# Recognizing a mixed polar and nonpolar surface with a nanobody

Where exposed hydrocarbon lies between charged side chains, a binder must cover the nonpolar surface without stranding the charges away from water. A largely helical site on a Deinococcus gamma-glutamylcyclotransferase AIG2-like domain-containing protein posed this problem for a nanobody (VHH). All structures and effects described here were computationally predicted, not measured.

Target sequence: MMDLPAYVFVYGTLKPGYRNYPVALKAGPHDVVGRATLKGFTMFGLSPEFYPGITEGDGVIEGVVLKYHDMDTALPILDELEELHLDPPGYRRDVLTVHLEDGSLLDCIVYIYIRQSRLQQAGIYSIPTGVWQED

Starting nanobody: QVQLQESGGGLVQPGGSLRLSCAASGSTSPILLMGWYRQDPGKGRELVALILRSGGIIYAGSVKGRFTISRDNAKNTVYLEMSSLKPEDTAVYYCNALGLSDEGRFEDFWGQGTQVTVSS

Numbering is sequential along each chain, not by an antibody scheme. The target's helices presented nonpolar P22, V23, P76, I77 and L81 alongside charged K26 and E80. The binder met K26 with Y37, N96 and D108, and E80 with its CDR2 loop. Each variant was made from, and compared with, the best design so far.

## CDR2 and the target's E80

The mutation R53→S shortened a CDR2 arginine that held target E80 through a salt bridge and a backbone hydrogen bond. Predicted binding was about the same, and arginine stayed. Serine kept the backbone bond and added a hydrogen bond to E80, which may have compensated for the salt bridge.

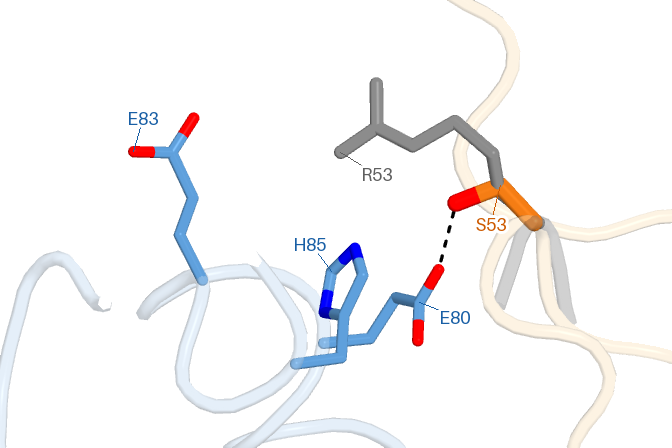
R53→S beside target E80, E83 and H85, with the old side chain gray, the new one orange and target residues blue. The close-ups each come from a single predicted structure, whose polar contacts are dashed; the discussion ignores those that don't recur across predictions.

L52→K/I58→L/F106→L altered two CDR2 residues and one in CDR3. On the target, L52 had touched P76 and E80, I58 had touched I77, and F106 had covered V23 and L81. The variant was predicted to bind far worse. It could not be placed reliably, so no contacts explained the loss, though a charge at position 52 may have suited the helix poorly.

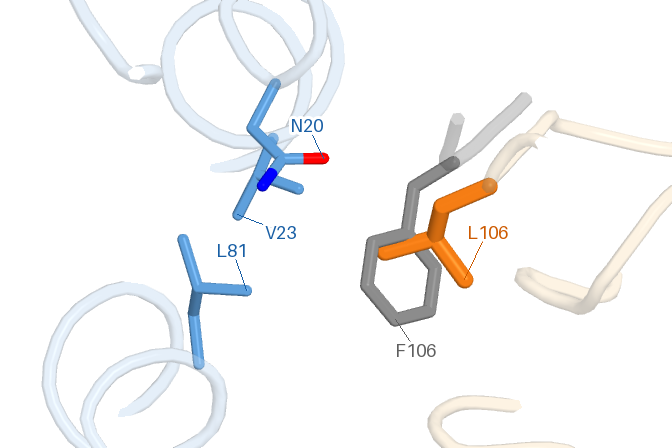
F106→L, overlaid on the earlier pose, near target N20, V23 and L81.

## CDR1 against V23 and L81

L32→N put an amide in place of a CDR1 leucine lying against target V23, E80 and L81. Modelled binding became much worse. Asparagine only grazed E80, and losses elsewhere included the salt bridge from binder R53. A small polar group was probably a poor cover for this hydrocarbon patch.

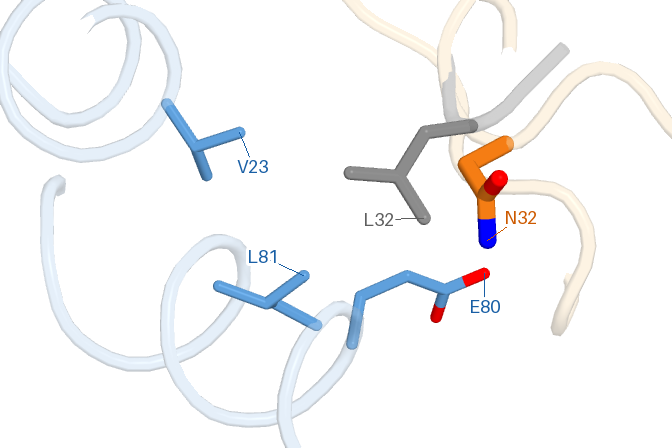
L32→N with target V23, E80 and L81.

L32→F offered the same three target residues an aromatic ring. This variant was predicted to bind better and became the best design so far. Phenylalanine kept all three contacts and presumably filled the space more completely. Binder I58 also reached target P76, F106 exchanged target L81 for P22, and R105 left target R19.

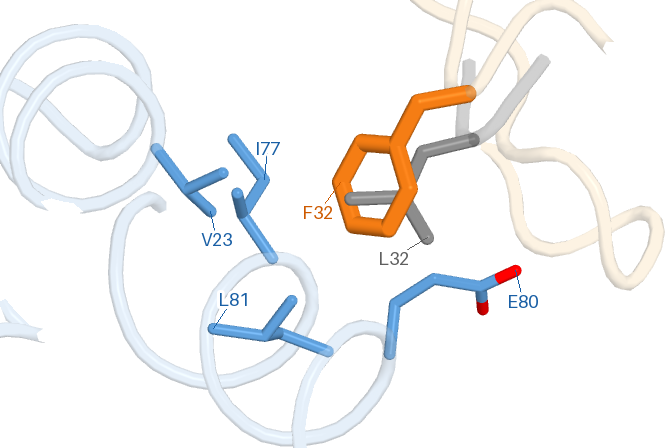
L32→F among target V23, I77, E80 and L81.

## The helical face around P76 and its neighbors

In L52→R/R53→E/L98→Y, the first two mutations replaced partners of target P76 and E80, while the third replaced a CDR3 leucine resting on target V23 and K26. The prediction was for far worse binding, with no dependable pose. Repulsion between the new glutamate and target E80 was plausible, but could not be separated from the other changes.

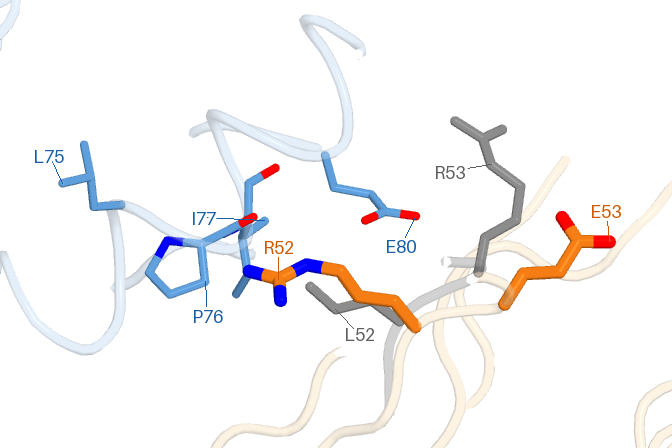
L52→R and R53→E, overlaid on the earlier pose, by target L75, P76, I77 and E80.

L33→F/S54→R/I58→P spanned CDR1 and CDR2. Binder L33 had touched target K26, S54 had hydrogen-bonded twice to E80 and touched H85, and I58 had covered P76 and I77. Predicted binding fell sharply, and the arrangement of the complex was uncertain. Arginine may have been too bulky for the serine's place, or proline may have distorted the backbone.

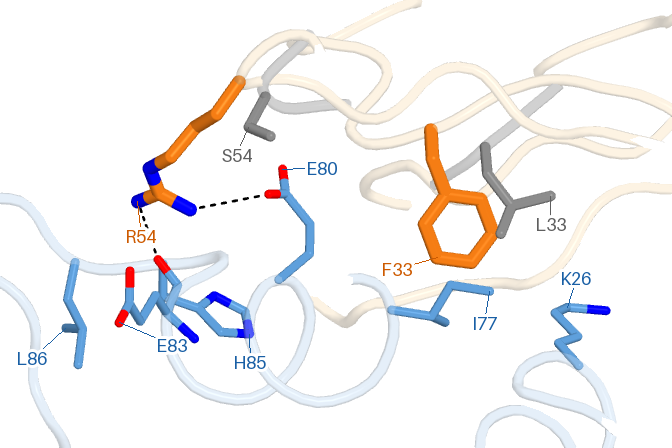
S54→R and L33→F with target K26, I77, E80 and H85.

I31→V/G56→K/E103→D changed one residue in each CDR, none of them in steady contact with the target. The combination was predicted to bind better, and all three mutations were carried forward. Only K56 gained a contact, against target P76. Its methylene chain may have extended the nonpolar interface, although no variant tested it alone.

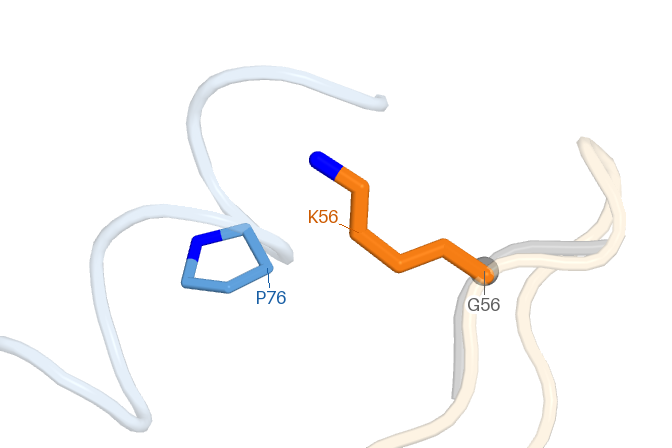
G56→K beside target P76.

## CDR3 over N20, P22 and V23

S54→N/L98→R/F106→W replaced the serine bonded to target E80 and the leucine on V23 and K26. It also enlarged binder F106, which by now touched target N20, P22, V23 and L81. Much worse binding was predicted, and no credible pose emerged. One possible cause was the positive charge introduced near target K26.

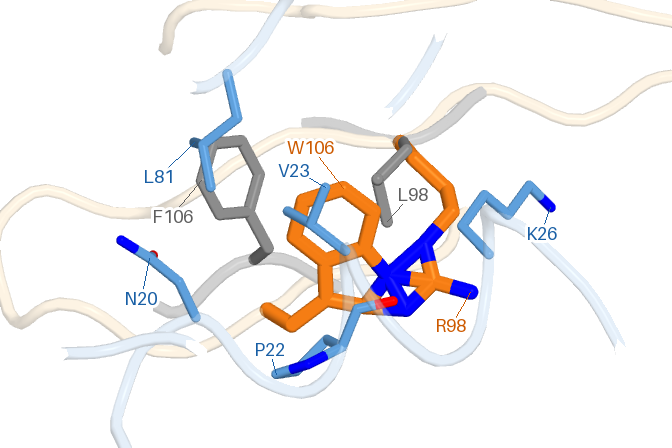
F106→W and L98→R, overlaid on the earlier pose, near target N20, P22, V23, K26 and L81.

F32→V/L98→Y/F106→Y changed three binder residues that converged on target V23, two of which also reached L81. This variant was expected to bind far worse. Y98 kept the leucine's contacts and hydrogen-bonded to the V23 backbone, but V32 touched only target E80, and Y106 only V23. Uncovering nonpolar surface probably outweighed the new bond.

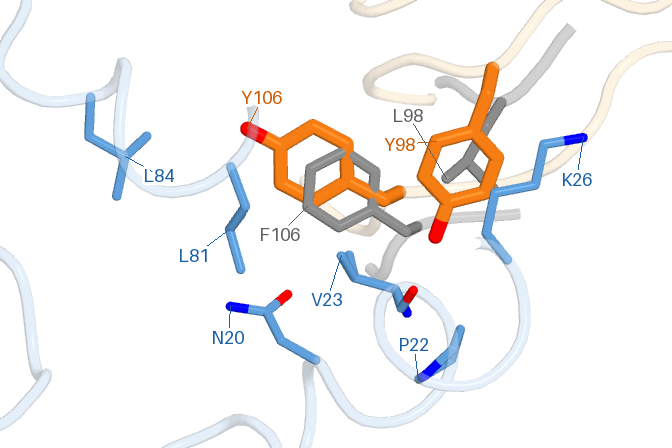
F106→Y and L98→Y with target N20, P22, V23, K26 and L81.

F106→D substituted a carboxylate for the ring lying across target N20, P22, V23 and L81. Computed binding was worse. Aspartate touched R19, N20 and P22 but abandoned V23 and L81, while binder Y37 lost its hold on target K26. The short, charged side chain seemed ill suited to the nonpolar side of this patch.

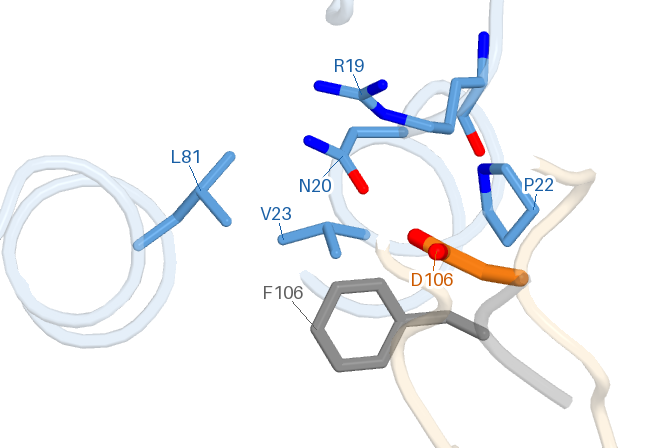
F106→D with target R19, N20, P22, V23 and L81.

F106→W, on its own, enlarged the ring over those same four target residues. It too was predicted to bind worse. Tryptophan hydrogen-bonded to N20 and retained P22 and V23, and binder R53 regained its salt bridge to E80. Contact with L81 disappeared, suggesting an imperfect fit in these surroundings, though the contacts did not fully explain the decline.

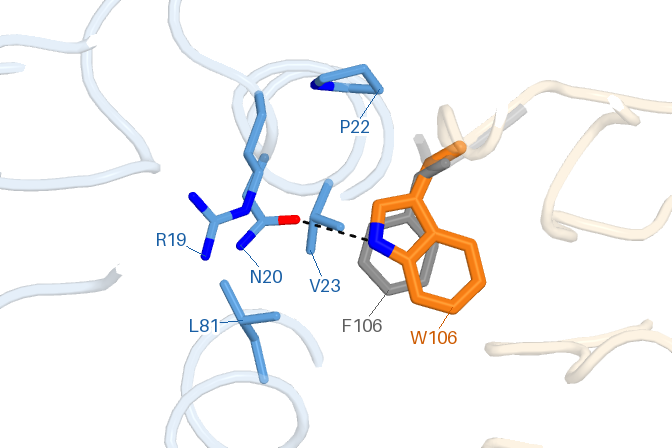
F106→W with target R19, N20, P22, V23 and L81.

## Around the charges of K26 and E80

F32→K/L33→Y/S54→R replaced the ring on target V23, E80 and L81, a leucine on K26, and the serine bonded to E80. Predicted binding was far worse, with no trustworthy geometry to inspect. Any attraction between the new cations and E80 presumably failed to repay the loss of the ring and the compact serine.

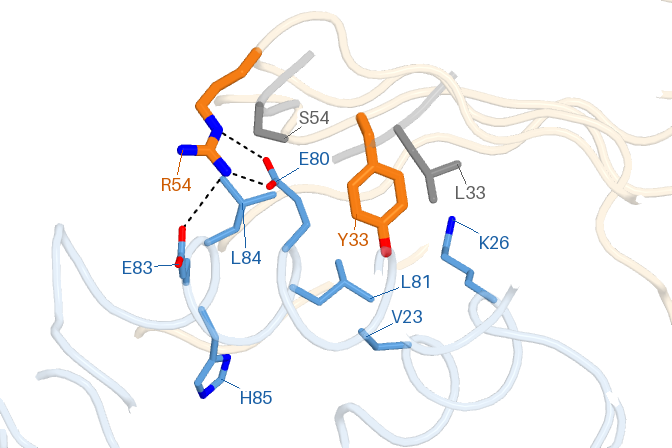
L33→Y and S54→R near target V23, K26, E80, L81 and H85.

L50→K/L98→V/D108→S altered a CDR2 leucine that brushed target I77, the leucine on V23 and K26, and the aspartate salt-bridged to K26. The modelled result was much worse binding and an unresolved pose. Removing the lysine's countercharge while adding another cation may have contributed, as may the shorter reach of valine.

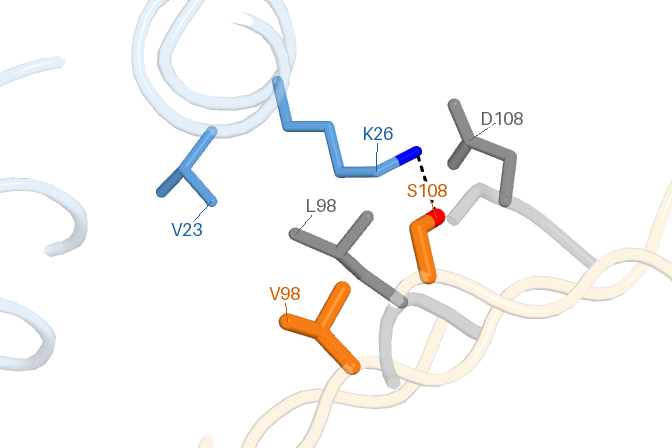
L98→V and D108→S beside target V23 and K26.

## The flanks at I77 and P22

I58→Q made a polar residue of the CDR2 isoleucine covering target P76 and I77. This single mutation was predicted to make binding far worse. Glutamine hydrogen-bonded to the backbone of target T73 but gave up both nonpolar contacts, and binder L52 and K56 also left P76. The isoleucine had apparently supported a cluster that one hydrogen bond could not replace.

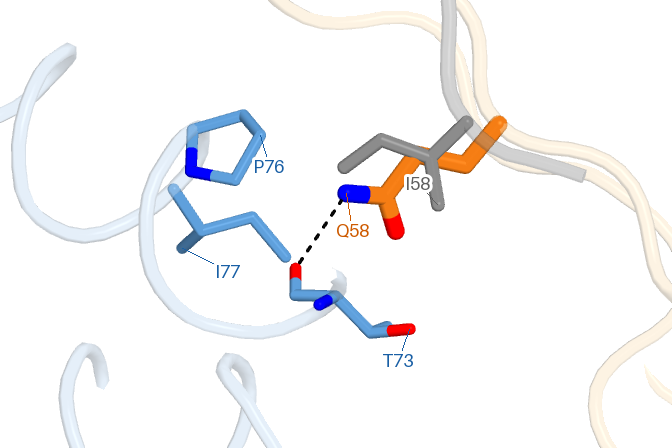
I58→Q with target T73, P76 and I77.

P30→N/L98→F/F106→W changed a CDR1 proline with no lasting target contact, the leucine on V23 and K26, and the ring on N20, P22, V23 and L81. The variant was predicted to bind better and was kept. F98 added target P22 to the leucine's contacts, while W106 lay on P22 and V23 and hydrogen-bonded to N20. Binder L33 also reached target I77, and I58 reached T73. Since tryptophan alone had been unfavorable, the two rings may have fitted better as a pair, although a contribution from binder N30 could not be excluded.

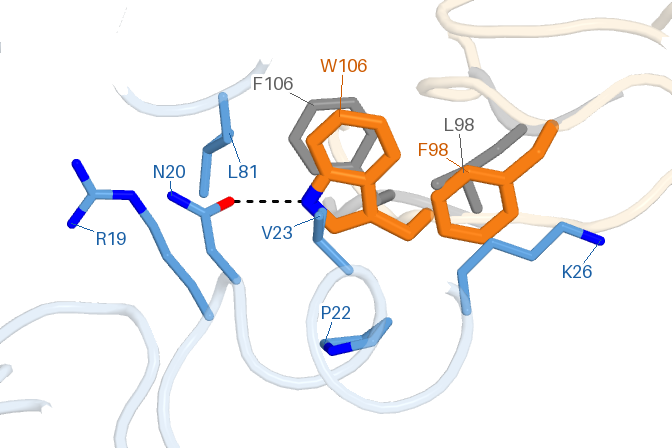
F106→W and L98→F with target N20, P22, V23, K26 and L81.

## The interface as a whole

That last variant was the best overall. It carried P30→N/I31→V/L32→F/G56→K/L98→F/E103→D/F106→W and was predicted to bind far better than the starting nanobody, with a confidently modelled interface.

Final nanobody: QVQLQESGGGLVQPGGSLRLSCAASGSTSNVFLMGWYRQDPGKGRELVALILRSGKIIYAGSVKGRFTISRDNAKNTVYLEMSSLKPEDTAVYYCNAFGLSDDGRWEDFWGQGTQVTVSS

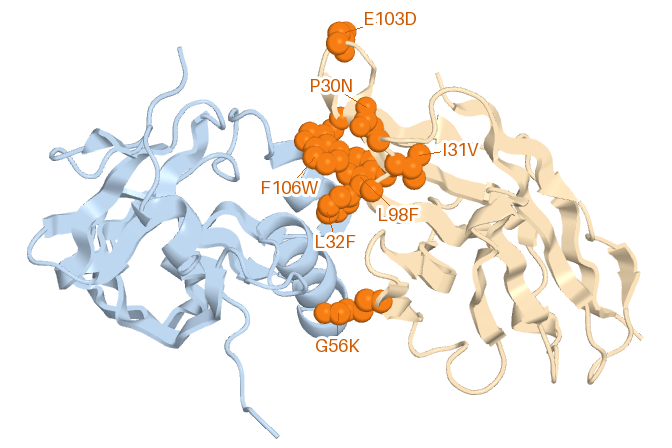
The final complex, with the target pale blue, the binder pale orange and side chains that differ from the start as orange spheres.

The predictions favored broad nonpolar coverage with polar partners for the target's charges. The clearest preferences were phenylalanine at binder position 32, over target V23 and L81, and isoleucine at 58, over P76 and I77 alongside binder L52. K56 and the aromatic pair F98 and W106 were favored only within combinations.

In the favored designs, binder Y37, N96 and D108 met target K26, while S54 and the backbone of residue 53 held target E80. The salt bridge from position 53 was dispensable. The predictions argued against polar replacements at 32 or 58, and against aspartate or an unaccompanied tryptophan at 106. Less certainly, because such mutations came only in groups, they disfavored new positive charges at 50, 52, 54 or 98.